Client: The target is adenylate kinase homolog MTH_1663 from Methanothermobacter thermautotrophicus.

Target sequence: MKGVPRTVAVVGVPGTGKTTVCRILSGMVRHTYINYGELMLRVAGEWNLAETLEDLFKLPMDQQHLIWLEAAHRIRRLDYVLMDLHGLDRSPLGYLISLPVDIISPDIIVILESDPQSILWRRMADSKMRVRESLESLREHMEMLRTSMFVCSAVLGSVVSIVENHDPEEAALDILGIIEAAWAGDTTP

Starting binder: SFLEELLQAIKETKNPQDAANYAQNAIHEMVYHLGMTDKEAWEKIDPYYAIVKRVLKEQKARR

Consultant: All structures here are models, and every effect on binding is predicted from them, not measured.

Client: What does K60R do in the binder's third helix?

Consultant: Computed binding goes up. Lys60 only grazes the target's Asp102, whereas Arg60 hydrogen-bonds to the target's Ser105 and the backbone of Val101 and Asp102. Arginine's broad, donor-rich tip seems to suit this loop, outweighing a hydrogen bond lost between binder Lys53 and the backbone of target Ala154. This design becomes the template for further mutations.

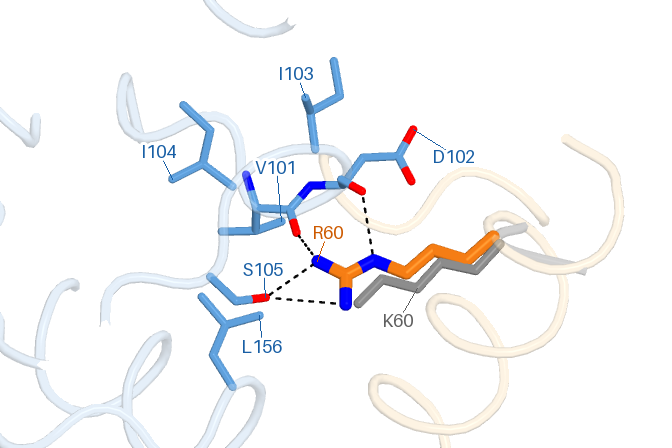
K60R, with the old side chain in gray, the new one in orange and target residues, including Val101, Asp102 and Ser105, in blue. Each close-up shows one of several predicted models, with close polar atoms joined by dashes; some don't hold up in repeat predictions, and the text doesn't count them.

Client: And H28I, in the second helix?

Consultant: It is predicted to impair binding. His28 rests against target Tyr95 and Met144 and hydrogen-bonds to Glu140, while isoleucine keeps only Met144. Binder Asn25 and Tyr32 also lose hydrogen bonds, so a short, branched side chain appears to fit poorly. His28 stays.

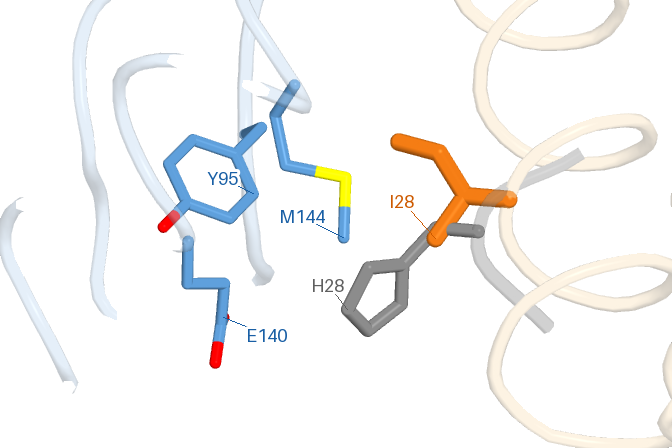
H28I beside target Tyr95, Glu140 and Met144.

Client: What about H28F?

Consultant: Computed binding is about level, so the template stands. Phenylalanine touches all three of histidine's target partners without the hydrogen bond to Glu140. That suggests a flat ring matters more here than the bond does.

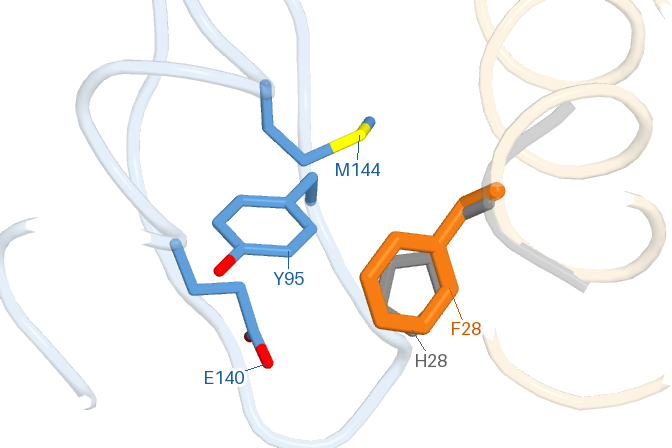
H28F with target Tyr95, Glu140 and Met144.

Client: How does R63Q fare, at the binder's end?

Consultant: The calculation slightly disfavors it. Glutamine removes a positive charge near target Arg76 and still hydrogen-bonds to Asp102, but gives up the salt bridge to that residue. Binder Trp42 also leaves target Thr147. In this template the losses may just outweigh the relief from repulsion, and Arg63 remains.

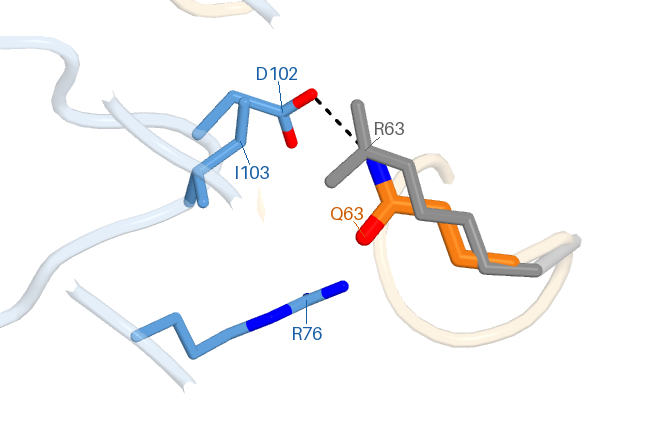
R63Q near target Arg76 and Asp102.

Client: What happens with N21Y, in the second helix?

Consultant: Computed binding goes down sharply. Asn21 lies against target Leu96 and Ile97 and hydrogen-bonds to the backbone of Ile97, in a strand. With tyrosine, the binder has no reliable modeled placement. The ring may be too bulky to replace the small amide, and it is not kept.

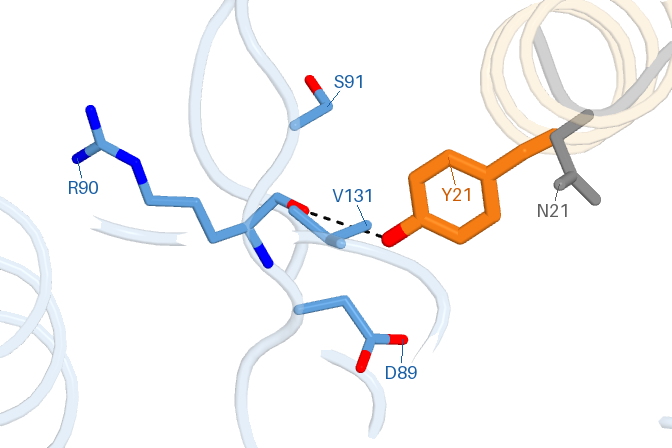
N21Y, with the old binder laid onto the new pose, near target Asp89, Arg90, Ser91 and Val131.

Client: And Q59N, in the third helix?

Consultant: It is predicted to improve binding slightly. Gln59 hardly reaches target Asp102, but Asn59 hydrogen-bonds to it, presumably because the shorter side chain positions its amide better. Although binder Trp42 loses contact with target Thr147, Q59N joins K60R in the template.

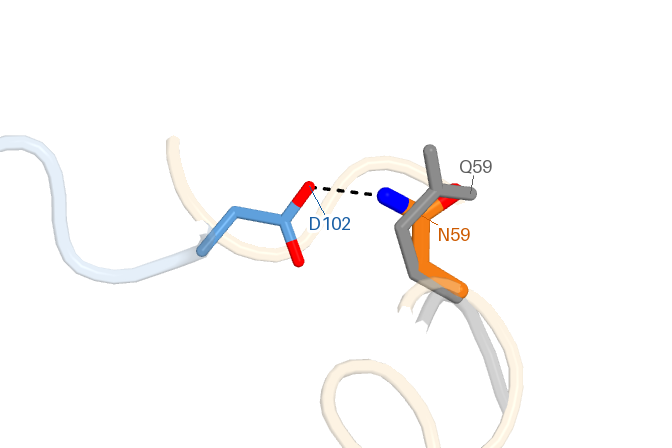
Q59N beside target Asp102.

Client: What does A23M do in the second helix?

Consultant: Computed binding goes down. Methionine settles against target Val151, which alanine only brushes, but other contacts shift. Some form, while binder Asn21, Trp42 and Leu56 lose their packing against target Ile97, Phe150 and Asp102, respectively. The extra bulk may disturb the wider fit, so Ala23 stays.

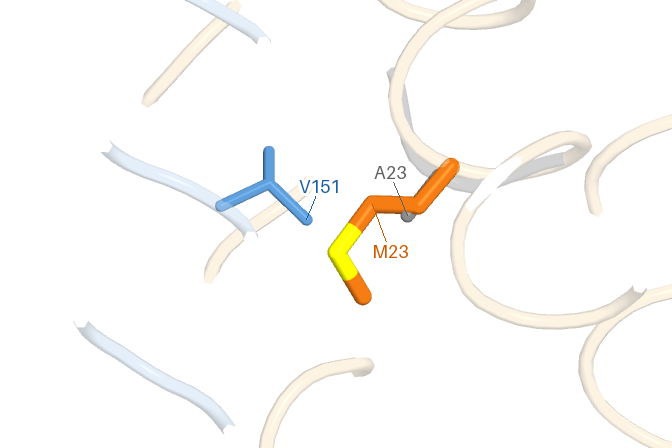
A23M next to target Val151.

Client: And its neighbor, with Q24Y?

Consultant: That design is slightly disfavored by the calculation and set aside. Gln24 touches target Ile97 and hydrogen-bonds to Ser148 and the Tyr95 backbone. Tyrosine keeps the backbone bond and spreads over a target patch that includes Leu88, Met144 and Val151. However, binder His28 loses its hold on target Tyr95 and Glu140, so the new ring may gain at its neighbor's expense.

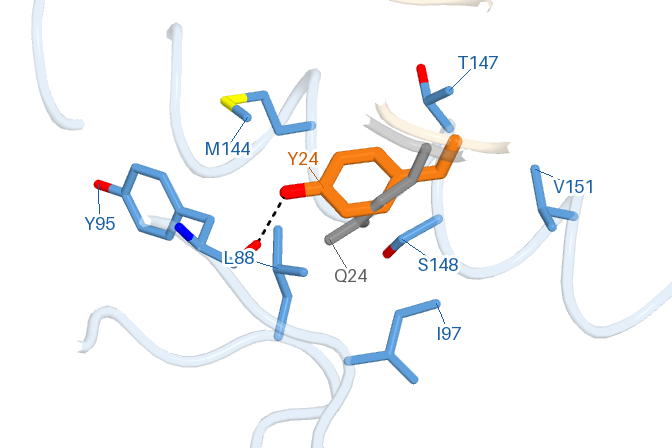
Q24Y among target Leu88, Tyr95, Ile97, Met144, Ser148 and Val151.

Client: How about A20F, a helical turn earlier?

Consultant: Predicted binding hardly moves. Alanine skims the target, while phenylalanine nestles against its Ile97, Val101, Cys152, Val155 and Leu156. The contacts don't explain why this hydrophobic packing brings no gain. The template keeps Ala20.

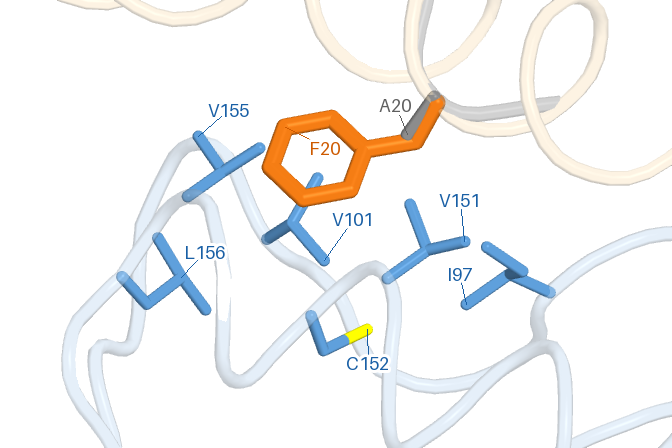
A20F amid target Ile97, Val101, Cys152, Val155 and Leu156.

Client: What does H28Y give?

Consultant: The calculation shows no real preference. Like histidine, tyrosine lies against target Tyr95 and Met144 and hydrogen-bonds to Glu140. This supports the idea that various aromatic rings serve here, and His28 is retained.

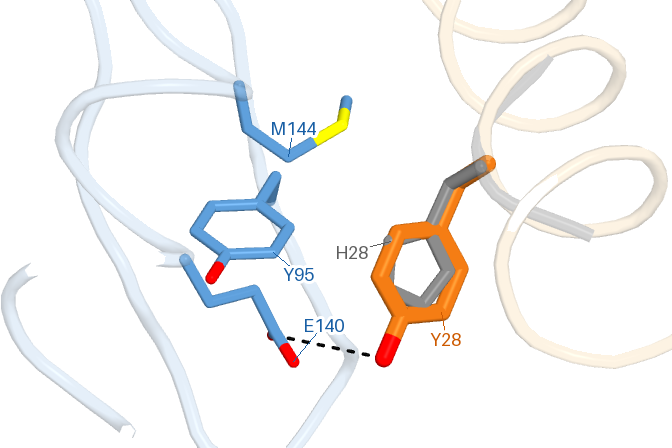
H28Y alongside target Tyr95, Glu140 and Met144.

Client: And N21M?

Consultant: It is predicted to impair binding severely, and is dropped. No trustworthy pose emerges. Methionine is flexible, but cannot reproduce asparagine's hydrogen bonding to the target's Ile97 backbone, which suggests that avoiding a bulky ring is not enough.

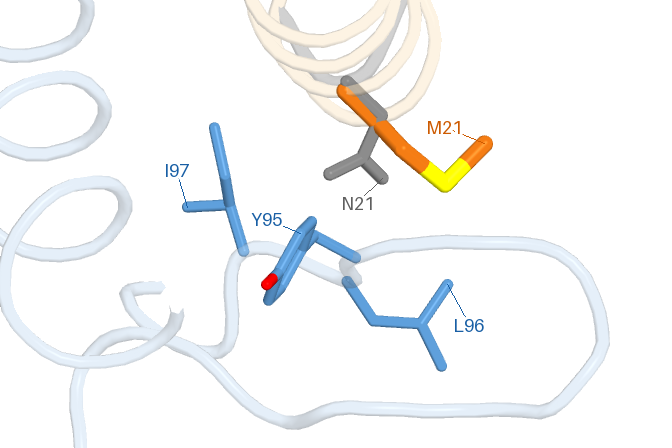
N21M with target Tyr95, Leu96 and Ile97.

Client: What about P16A, early in the second helix?

Consultant: Computed binding goes down. Proline's packing against target Asp102 gives way to hydrogen bonds from the backbone of binder Ala16 and Gln17. Meanwhile, binder Asn59 and Arg63 each lose a hydrogen bond to that same residue. Proline may hold Asp102 where those partners can reach it, and it stays.

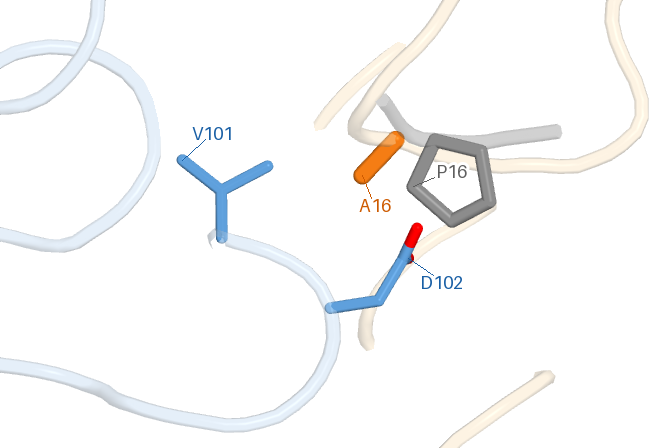
P16A beside target Val101 and Asp102.

Client: How does V52H do in the third helix?

Consultant: There is a small drop in computed binding. Val52 sits against target Val155, whereas the more polar histidine scarcely meets it. Among other shifts, binder Asn59 loses its bond to target Asp102. A compact hydrophobic residue seems the better match, so valine remains.

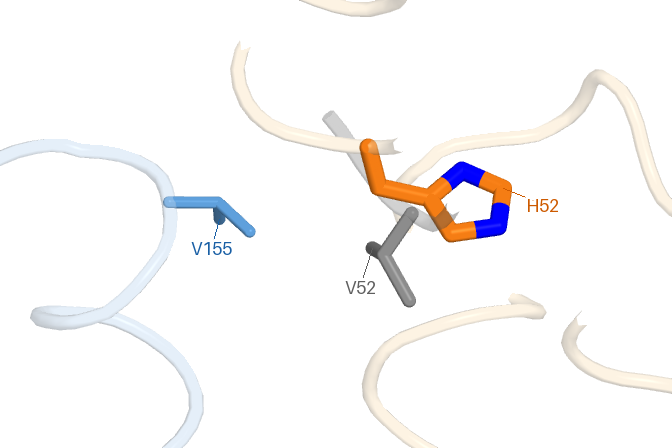
V52H next to target Val155.

Client: What is the effect of N21D?

Consultant: The calculation strongly disfavors it. The binder adopts a different pose, with Asp21 away from the target strand and only brushing target Arg23. Aspartate is about asparagine's size, but is charged and lacks its hydrogen-bond donor, which probably makes it a poor partner for the target's Ile97 backbone. The template is unchanged.

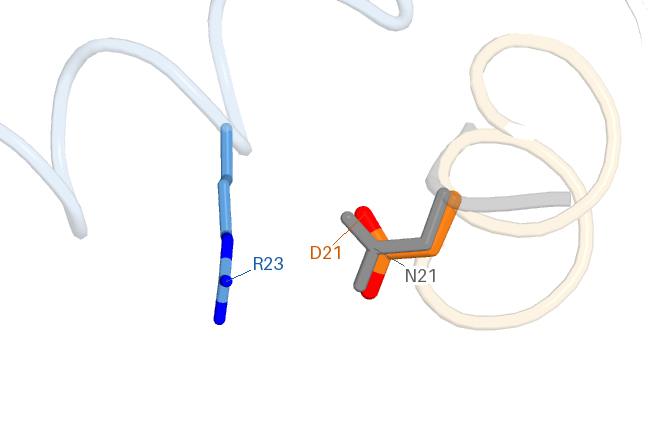
N21D, with the old binder laid onto the new pose, near target Arg23.

Client: And N21L?

Consultant: Computed binding falls steeply, with no dependable pose. Leucine roughly resembles asparagine in shape, but its side chain cannot hydrogen-bond to target Ile97. This again points to the amide itself, and Asn21 stays.

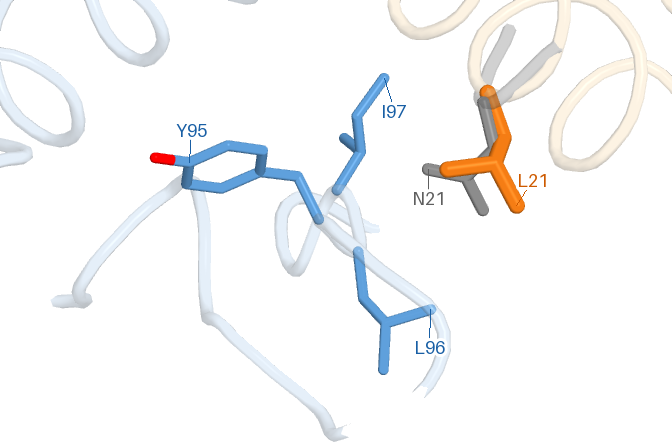
N21L with target Tyr95, Leu96 and Ile97.

Client: What does Q24V do?

Consultant: It is slightly favored by the calculation. Valine gives up glutamine's hydrogen bonds to target Tyr95 and Ser148, and fits against Ile97, Ser148 and Val151. Unlike tyrosine, it leaves the contacts of binder His28 intact, so compact nonpolar packing seems to suit this spot. Q24V enters the template.

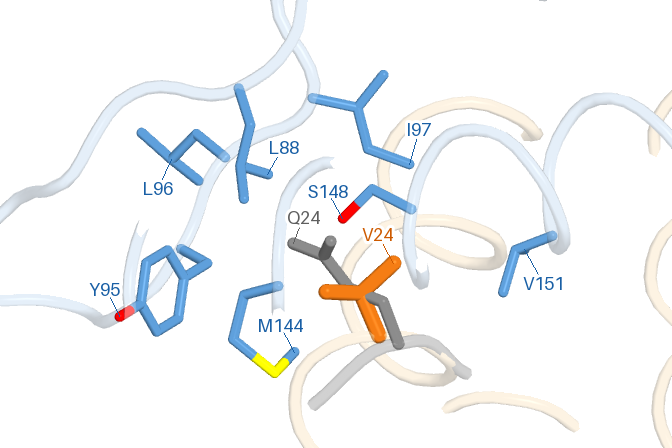
Q24V among target residues including Tyr95, Ile97, Ser148 and Val151.

Client: What about R63Q on this template?

Consultant: Computed binding is essentially unchanged. Glutamine again trades the salt bridge with target Asp102 for a hydrogen bond and removes the like charge near Arg76. This time binder Tyr32 gains a hydrogen bond to target Glu143, which may even the balance. Arg63 is kept.

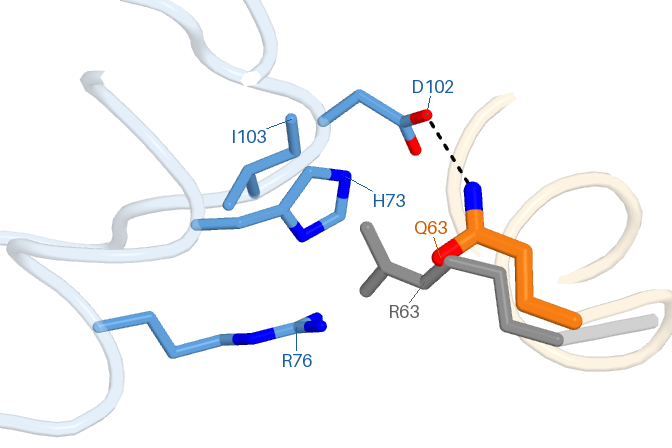
R63Q near target His73, Arg76 and Asp102.

Client: And Q17V, in the second helix?

Consultant: It is predicted to impair binding slightly. Gln17 leans on target Trp68 and hydrogen-bonds to the backbone of Ile97, Leu99 and Val101. Valine touches only target Asp102, with which binder Pro16 and Asn59 lose contacts. Why so much change costs so little is unclear. Gln17 stays.

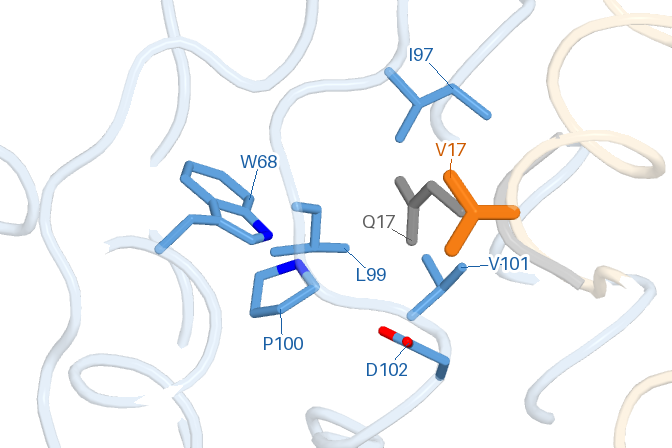
Q17V with target Trp68, Ile97, Leu99, Val101 and Asp102.

Client: Which design is best overall?

Consultant: The one carrying Q24V+Q59N+K60R. Its predicted binding is far better than the starting binder's, and its interface is modeled with confidence.

Final binder: SFLEELLQAIKETKNPQDAANYAVNAIHEMVYHLGMTDKEAWEKIDPYYAIVKRVLKENRARR

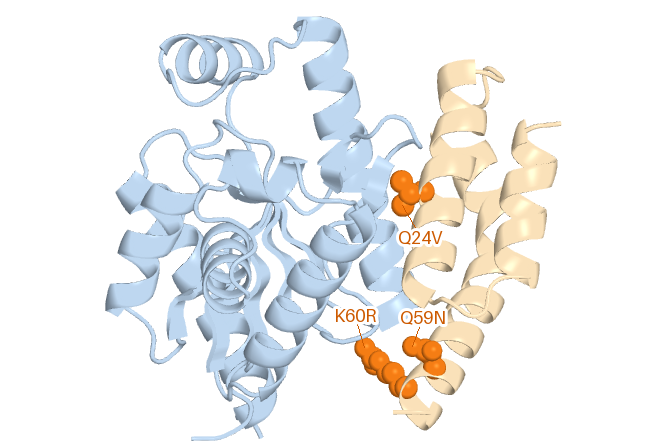
The final complex, with the target in pale blue, the binder in pale orange and the Q24V+Q59N+K60R side chains as orange spheres.

Client: So what does this target want from a binder?

Consultant: The predictions favor amide side chains that hydrogen-bond to the target backbone from Tyr95 to Val101. Binder Asn21 is the most sensitive position tried, with aromatic, aliphatic and acidic replacements all strongly disfavored. Gln17 appears to help more modestly.

Around the target's Asp102 loop, they favor proline at binder position 16, arginine at 60 and, slightly, asparagine at 59. Arginine at 63 has at most a small edge over glutamine.

Against the target's helix from Glu140 to Val155, they favor an aromatic ring at binder position 28, a small residue at 23 and, mildly, valine at 24 and 52. Binder Ile27, Tyr32 and Tyr49 also meet that helix, but no design varies them.

Avoid adding bulk just to make more contact, since larger side chains at binder positions 20, 23 and 24 touch more of the target yet leave computed binding level or lower.